The target was a bacterial DUF433 domain-containing protein.

Target sequence: MAGREGLLRRITVNPAVFQGKPTICGLRIKVENVLALLEQGATVQEILEEYPDLEPDDIRACVAYARCLVANEELSEVRLEATR

Starting antibody Fv, with each chain numbered sequentially: VH: EVQLVESGGGLVQPGGSLRLSCAASGFTFGNFLMNWVRQAPGKGLEWVGEIGIKLRRGTTHYAESVKGRFTISRDDSKNSLYLQMNSLKTEDTAVYYCARDTVPDPDASEEEYGEYPWGQGTTVTVSS VL: DIVMTQTPLSLSVTPGQPASISCKSSQSLVDSSGDNYLNWVLQKPGQSPQRLIYELSNRDSGVPDRFSGSGSGTDFTLKISRVEAEDVGVYYCMQDVRRTTFGQGTKLEIK

Predicted starting complex, target first:
Amino acid sequence: MAGREGLLRRITVNPAVFQGKPTICGLRIKVENVLALLEQGATVQEILEEYPDLEPDDIRACVAYARCLVANEELSEVRLEATR
Amino acid sequence: EVQLVESGGGLVQPGGSLRLSCAASGFTFGNFLMNWVRQAPGKGLEWVGEIGIKLRRGTTHYAESVKGRFTISRDDSKNSLYLQMNSLKTEDTAVYYCARDTVPDPDASEEEYGEYPWGQGTTVTVSS
Amino acid sequence: DIVMTQTPLSLSVTPGQPASISCKSSQSLVDSSGDNYLNWVLQKPGQSPQRLIYELSNRDSGVPDRFSGSGSGTDFTLKISRVEAEDVGVYYCMQDVRRTTFGQGTKLEIK
């Protein structure tokens, strides 16, 4: 199971993709879409059925990203790791 | 500058095999999902398949028309993408393009080179 | 697979006149947050394909503003306000929701 730093490396921000909205690295799935399903009470399995290309850690990465935003934490690691 | 150069096309008989290569330069190849797209003579574009990045363990997906016959692979240390085509049919006759996907997101330094998401193509002819 | 259907398949236009190309998808290309996954690709004669429009209506760098994209979740339109000789080629709609698929293409010619 990846730690939080490893999870955040699954999140990418690119201004040319959905105007810079955070996405799951390697996929055209936005963090907000995954979070919306969690908000609606979807289980991990139900989310994976909706988005078959996701992995369980991608869902955890979305939560980690949201936690960082709520805590006002620095997210520079997300961009740096995604561009390597 | 971003460049993709396909090679390995040629004439092959039905049932034969052929391996295409795509040499990449000007960007961090391992960070990008790559696609193969083909175009039969006088026809439209057809997606062949994709291969994911290392974070996604290089997972591949294929069009139904080629599944089981074609295999996509990559060697990130050589900046190279491959298409192994087995059990070729006449309907596989096409120009084959490699294309860099904009997903995963391009490196900031590589976005200034991103105007070349497609190679020039290599021609495969399957006939008796 | 998401099926993309273009009309017309061929279009002959007098220079300076408008052109319009339609595309329909078998499934909605709009996600729950309202983002659209519809793209337009142009293949000029003798050239490799190049993307013109992404995310429904955004022009790629260097694409003239006479090109515009619009649509709904399943019905899409590419408009060229004044066709020029350099616009000849085959136009494809393309979805990138999942497992890229293309329309059949619309060949644009100068009349």
């Amino acid at each position: 199971m990846a730690g939080r730093e490893g999870l955040l490396r699954r999140i990418t921000v690119n201004p040319a993709v959905f105007q810079g909205k955070p996405t799951i690295c390697g996929l055209r799935i936005k963090v907000e879409n995954v979070l919306a399903l969690l908000e609606q009470g979807a289980t991990v399995q139900e989310i994976l059925e909706e988005y078959p290309d996701l992995e369980p850690d991608d869902i955890r990465a979305c939560v980690a990203y949201a936690r960082c935003l709520v805590a006002n934490e620095e997210l520079s690691e997300v961009r740096l790791e995604a561009t390597r | 500058e971003v460049q993709l150069v396909e090679s390995g096309g040629g004439l092959v008989q039905p049932g034969g095999s052929l391996r295409l290569s795509c040499a990449a330069s000007g960007f961090t190849f391992g960070n990008f999902l790559m696609n193969w797209v083909r175009q039969a003579p006088g026809k439209g574009l057809e997606w062949v398949g994709e291969i994911g990045i290392k974070l996604r363990r290089g997972t591949t997906h294929y069009a139904e028309s080629v599944k089981g016959r074609f295999t996509i692979s990559r060697d990130d240390s050589k900046n190279s993408l491959y298409l192994q085509m087995n059990s070729l049919k006449t309907e596989d006759t096409a120009v084959y393009y490699c294309a860099r996907d904009t997903v995963p997101d391009p490196d900031a330094s590589e976005e200034e080179y991103g105007e070349y998401p497609w190679g020039q193509g290599t021609t495969v002819t399957v006939s008796s | 697979d998401i099926v993309m259907t273009q009309t017309p398949l061929s279009l002959s236009v007098t220079p300076g006149q408008p052109a319009s190309i339609s595309c329909k998808s078998s499934q909605s290309l709009v996600d729950s947050s309202g983002d659209n996954y519809l793209n337009w690709v142009l293949q000029k004669p003798g050239q490799s394909p190049q993307r013109l429009i992404y995310e429904l209506s955004n022009r790629d760098s260097g694409v003239p503003d006479r090109f515009s994209g619009s649509g709904s979740g399943t019905d899409f339109t590419l408009k060229i306000s004044r066709v020029e000789a350099e616009d000849v080629g085959v136009y494809y709609c393309m979805q990138d929701v999942r497992r890229t698929t293309f329309g059949q293409g619309t060949k644009l010619e100068i009349k």

All structures and outcomes described here were predicted by computation, and binding was never measured.

## Candidate 1

The first replacement was light-chain E55I, in CDR-L2. The glutamate had rested against target F18 and hydrogen-bonded to its backbone. Predicted affinity was far lower, and the starting design remained the running best. The candidate could not be placed reliably on the target. An isoleucine side chain cannot form that hydrogen bond, which may have mattered more than hydrophobic packing.

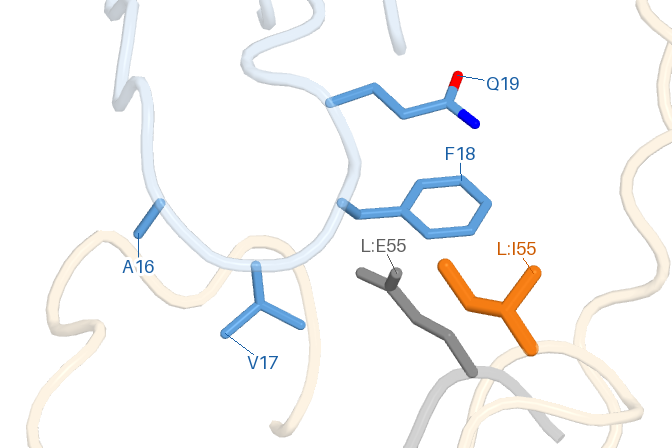
Light-chain E55I near target F18 and Q19, with the old side chain in gray, the new one in orange and target residues in blue. These views use one predicted model apiece and draw its polar contacts as dashes; the text follows the consensus of the predictions, so the two can differ.

## Candidate 2

Heavy-chain A108H changed a CDR-H3 alanine that had no stable contact with the target. The modelled interface deteriorated. Histidine found no steady partner either, and although heavy-chain H61 gained a hydrogen bond to target D53, the contacts did not explain the decline.

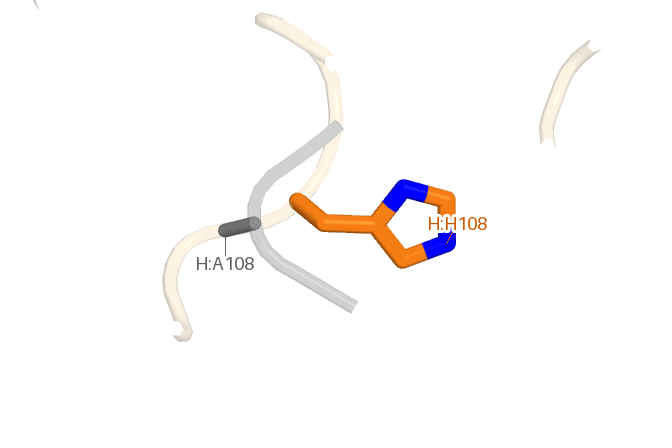
Heavy-chain A108H, with no target residue near enough to be drawn.

## Candidate 3

Heavy-chain E111Y replaced another CDR-H3 residue without a lasting target contact. Predicted affinity was lower than for the running best. The tyrosine also stayed unengaged, while heavy-chain R56 lost its hydrogen bond to the backbone of target D53. The bulky ring may have disturbed the interface indirectly.

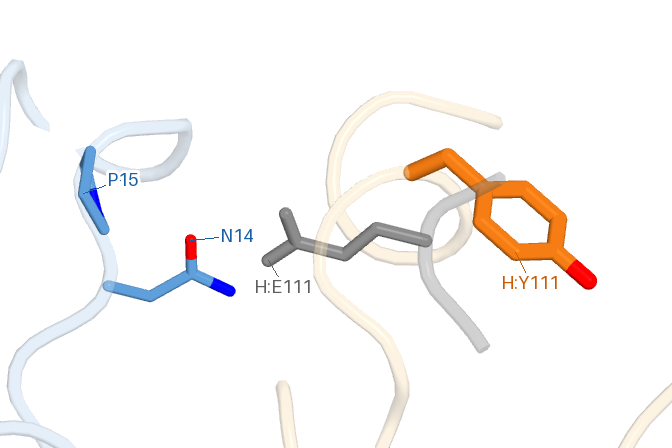
Heavy-chain E111Y with target N14 and P15.

## Candidate 4

Heavy-chain P104G removed a CDR-H3 proline that only grazed target C25 and G26. The modelled interface improved greatly, and this candidate became the running best.

Glycine itself merely brushed target T12, C25 and G26, but neighbouring heavy-chain D105 now packed against target C25 and R79 and made a backbone hydrogen bond to R79. Light-chain R51 no longer lay close to the like-charged target R28, although heavy-chain R56 lost its bond to the backbone of target D53. Exchanging rigid proline for flexible glycine probably let the loop settle into a better fit.

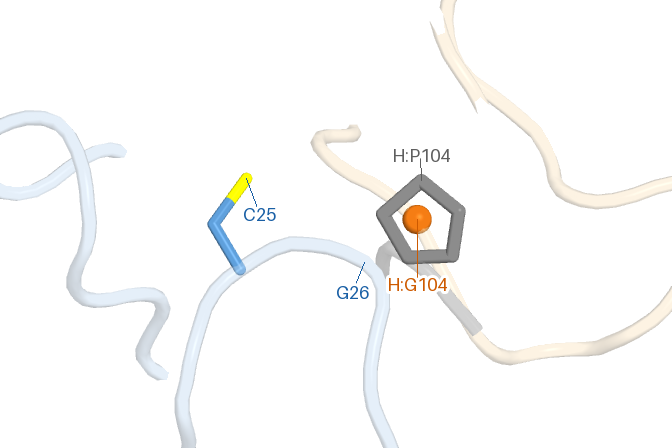
Heavy-chain P104G with target C25 and G26.

## Candidate 5

Heavy-chain G104L put a large side chain on the new glycine, which had lightly touched target T12, C25 and G26. Predicted affinity was much lower, so glycine was kept. The leucine made a backbone hydrogen bond to target T12, but heavy-chain D105 let go of target R79, and heavy-chain I53 left target C25. Since both proline and leucine fared worse than glycine, the position appeared to need smallness or backbone freedom.

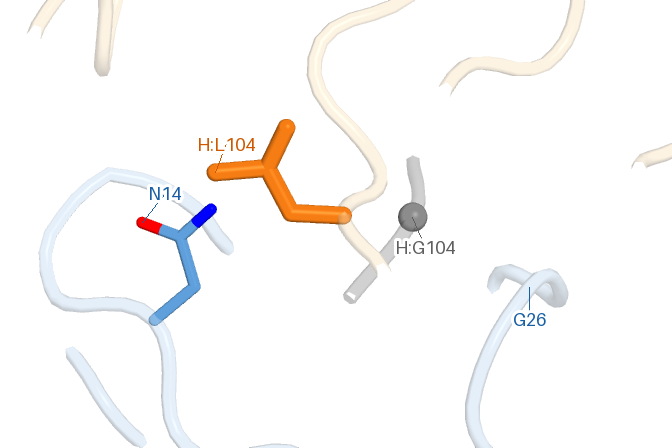
Heavy-chain G104L with target N14 and G26.

## Candidate 6

This candidate combined heavy-chain R56V and T102L with light-chain D35W. In CDR-H2, R56 had formed a salt bridge with target D58, lain against L27 and bonded to the C25 backbone. In CDR-H3, T102 had skimmed target N14, V17 and R28. In CDR-L1, D35 had paired with target K21 and K30 and rested on F18.

The modelled interface deteriorated severely, leaving no dependable binding pose. Lost charge pairing was a plausible cause, though no single replacement could be blamed.

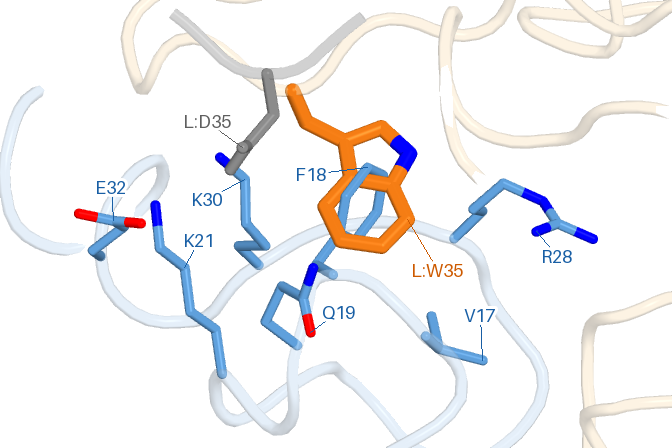
Light-chain D35W, laid onto the earlier design's pose, with target F18, K21, K30 and E32.

## Candidate 7

Heavy-chain N31D, R57K and D101E altered each heavy-chain CDR. N31 had been in faint contact with target R79, while R57 and D101 had formed salt bridges with target E55 and R28, respectively. Predicted affinity came out far lower.

Heavy-chain D31 and K57 had no steady partners, and E101 only just reached target R28. Heavy-chain D105 and Y113 also lost contacts. The effects could not be separated, but the salt bridges vanished even though the charges were conserved, suggesting that side-chain length and shape mattered too.

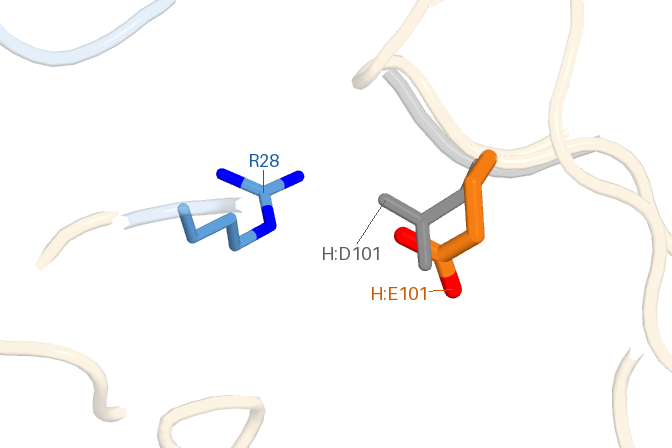
Heavy-chain D101E with target R28.

## Candidate 8

Heavy-chain R56I changed only the arginine that engaged target C25, L27 and D58 while sitting near the positive target R10. The result was a much lower predicted affinity, with no reliable pose. Any relief from charge repulsion was apparently outweighed by the loss of arginine's reach and polar bonds.

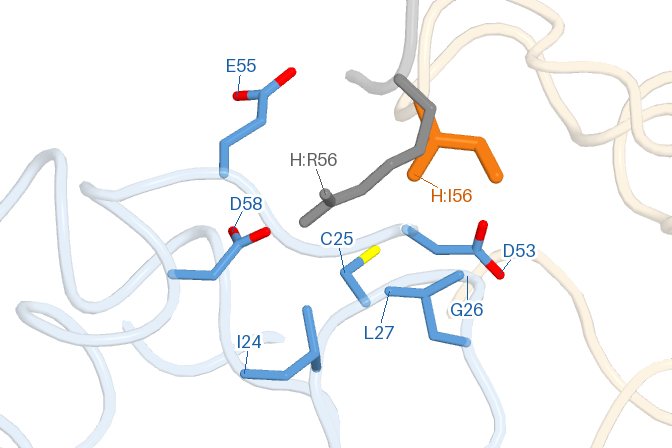
Heavy-chain R56I with target C25, L27 and D58.

## Candidate 9

Heavy-chain D107W was joined by light-chain S33R and R99H. D107 in CDR-H3 had paired with target R79, and R99 in CDR-L3 with target D53, while S33 in CDR-L1 had hydrogen-bonded to target K30 and E32. The modelled interface deteriorated sharply, and the antibody's placement became uncertain. Broken salt bridges, or a new arginine beside target K30, could have contributed.

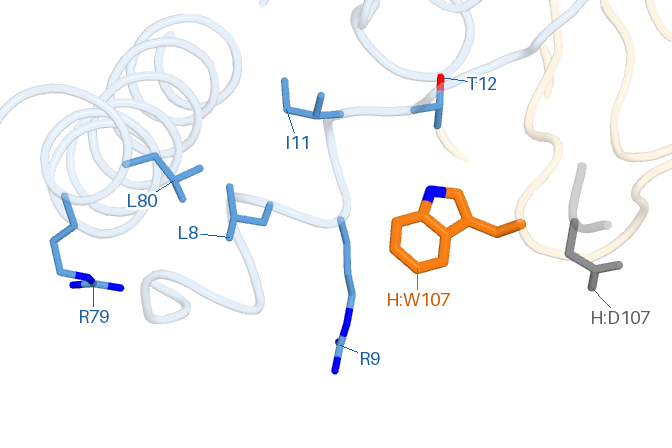
Heavy-chain D107W with target R9, T12, R79 and L80.

## Candidate 10

Light-chain E55P returned to the glutamate that lay against target F18 and bonded to its backbone. Predicted affinity was far lower than for the running best. Proline kept the packing but lost the hydrogen bond. Light-chain N58 gained contact with target Q19, whereas heavy-chain I53, D105 and Y113 each lost contacts. Together with the isoleucine result, this suggested that nonpolar contact could not substitute for the bond to the target backbone.

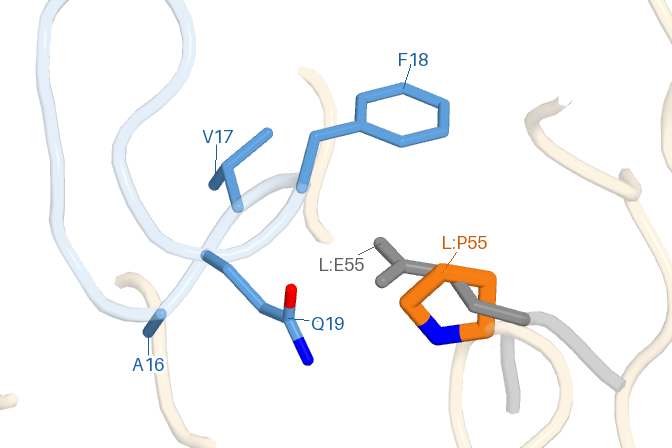
Light-chain E55P with target V17, F18 and Q19.

## Candidate 11

Heavy-chain G52N, V103I and P106W were made together. G52 in CDR-H2 had no steady partner. In CDR-H3, V103 had lain across target G26, L27 and R28, and P106 against target L80. Predicted affinity was higher, and all three replacements joined P104G in the running best.

The asparagine packed against target G26 and hydrogen-bonded to its backbone, while heavy-chain I53 lost contact with that residue. The isoleucine kept valine's partners, and the tryptophan rested on target N14 and P15. The added hydrogen bond and broader packing surfaces may all have helped, but none was tested alone.

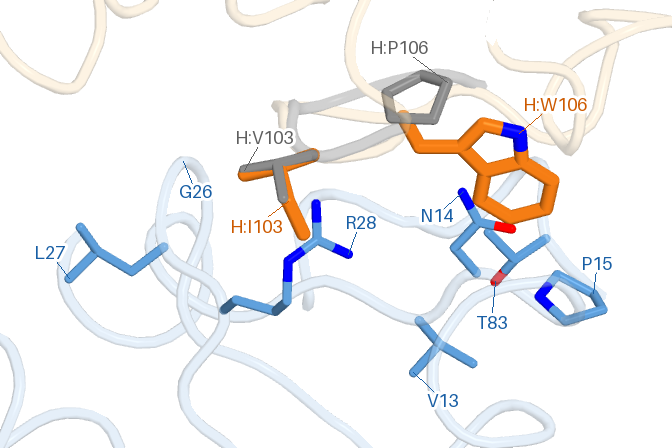
Heavy-chain P106W and V103I with target N14, P15, G26, L27 and R28.

## Candidate 12

Heavy-chain E111T revisited a glutamate that still had no stable target contact. Predicted affinity was essentially unchanged, and the replacement was not kept. Threonine likewise stayed out of contact. The charge therefore seemed dispensable, and the earlier decline with tyrosine may have reflected its bulk.

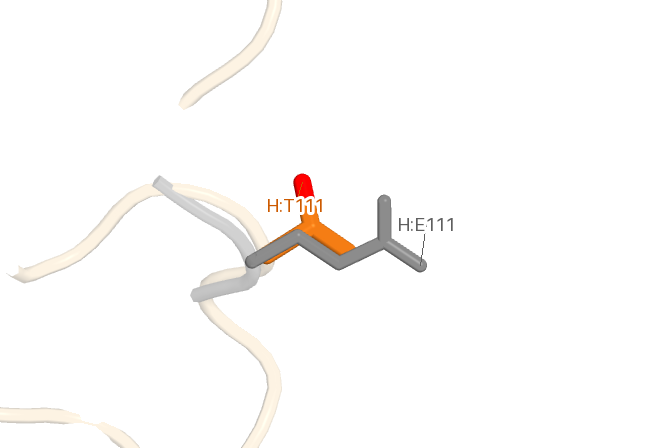
Heavy-chain E111T, with no target residue close enough to appear.

## Candidate 13

Light-chain D31A removed a CDR-L1 carboxylate that had formed a salt bridge with target K30. The modelled interface deteriorated greatly. Alanine made no lasting contact, and light-chain S32 and S33 lost their hydrogen bonds to target N33 and K30, respectively. Heavy-chain Y113 left target A16, and new contacts from heavy-chain L55 and T102 did not compensate. The aspartate probably both held the lysine and positioned the neighbouring serines.

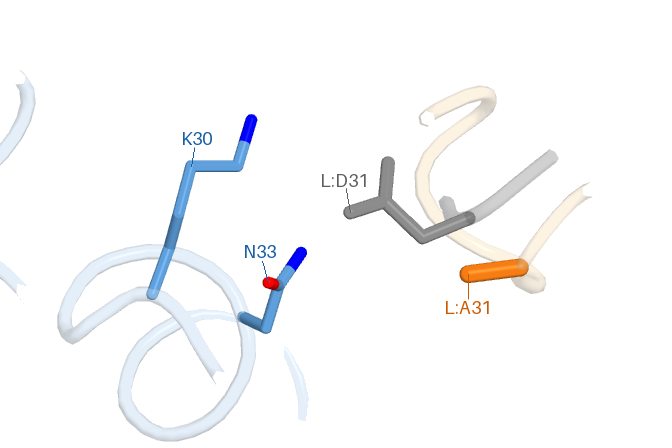
Light-chain D31A with target K30 and N33.

## Candidate 14

Heavy-chain R56M and T102M were combined with light-chain D96Y. R56 had engaged target C25, L27 and D58. T102 had hydrogen-bonded to target R28, which D96 in CDR-L3 held through a salt bridge, a backbone hydrogen bond and packing. This candidate had a far lower predicted affinity.

Heavy-chain M56 lay against target C25 and L27, heavy-chain M102 against target V17, and light-chain Y96 against target R28, but the polar bonds at these positions were gone. Heavy-chain D105 also lost a salt bridge with target R79. For the set as a whole, packing seemed a poor exchange for polar pairing.

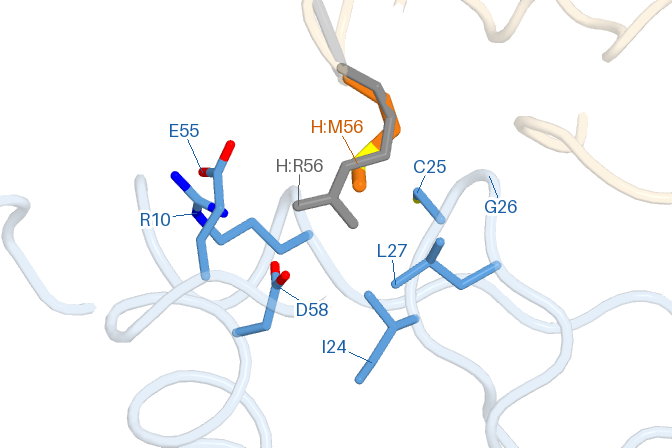
Heavy-chain R56M with target R10, C25, L27 and D58.

## Candidate 15

Heavy-chain L55F enlarged a CDR-H2 leucine that rested on target C25. The modelled interface held about level, and leucine was retained. Phenylalanine touched target R10 as well as C25, while light-chain R98 lost its salt bridge with target D53, so gain and loss may have cancelled.

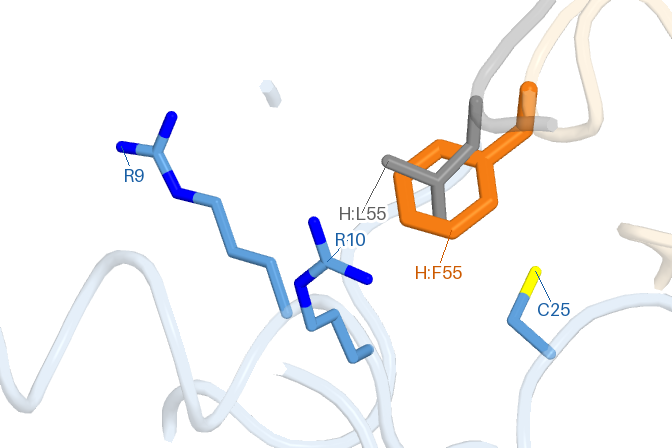
Heavy-chain L55F with target R9, R10 and C25.

## The final design and the target's preferences

Candidate 11 was the best overall. It carried heavy-chain G52N, V103I, P104G and P106W, and had a confidently modelled interface with far higher predicted affinity than the starting design.

Final sequence: VH: EVQLVESGGGLVQPGGSLRLSCAASGFTFGNFLMNWVRQAPGKGLEWVGEINIKLRRGTTHYAESVKGRFTISRDDSKNSLYLQMNSLKTEDTAVYYCARDTIGDWDASEEEYGEYPWGQGTTVTVSS VL: DIVMTQTPLSLSVTPGQPASISCKSSQSLVDSSGDNYLNWVLQKPGQSPQRLIYELSNRDSGVPDRFSGSGSGTDFTLKISRVEAEDVGVYYCMQDVRRTTFGQGTKLEIK

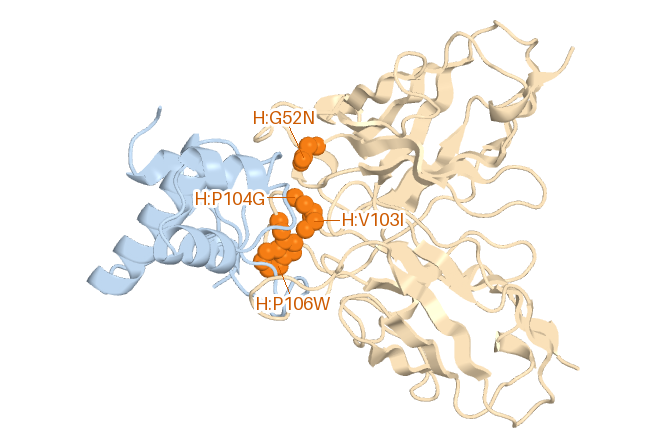
The whole final complex, with the target in pale blue, the antibody in pale orange and side chains that differ from the start as orange spheres.

The predictions favored a binder that met the target's charges with well-placed opposite ones. Heavy-chain D101 and light-chain D96 held target R28, while light-chain D31 and D35 held target K30 beside small hydrogen-bonding serines. Heavy-chain R56 and R57 paired with target D58 and E55, and light-chain R98 and R99 with target D53. Single replacements gave the clearest support for arginine at heavy-chain 56, aspartate at light-chain 31 and, at light-chain 55, a glutamate able to bond to the backbone of target F18.

Along target C25 to R28, the predictions favored a close-fitting CDR-H3 with glycine at heavy-chain 104. They also favored, as a group, a hydrogen-bonding asparagine at heavy-chain 52, an aliphatic isoleucine at 103 and a broad tryptophan at 106 against target N14 and P15. They disfavored trading polar anchors for hydrophobic side chains, stiffening or enlarging heavy-chain 104, and adding aromatic rings at heavy-chain 108 or 111. Even replacements that kept a charge did not reliably keep its modelled salt bridge.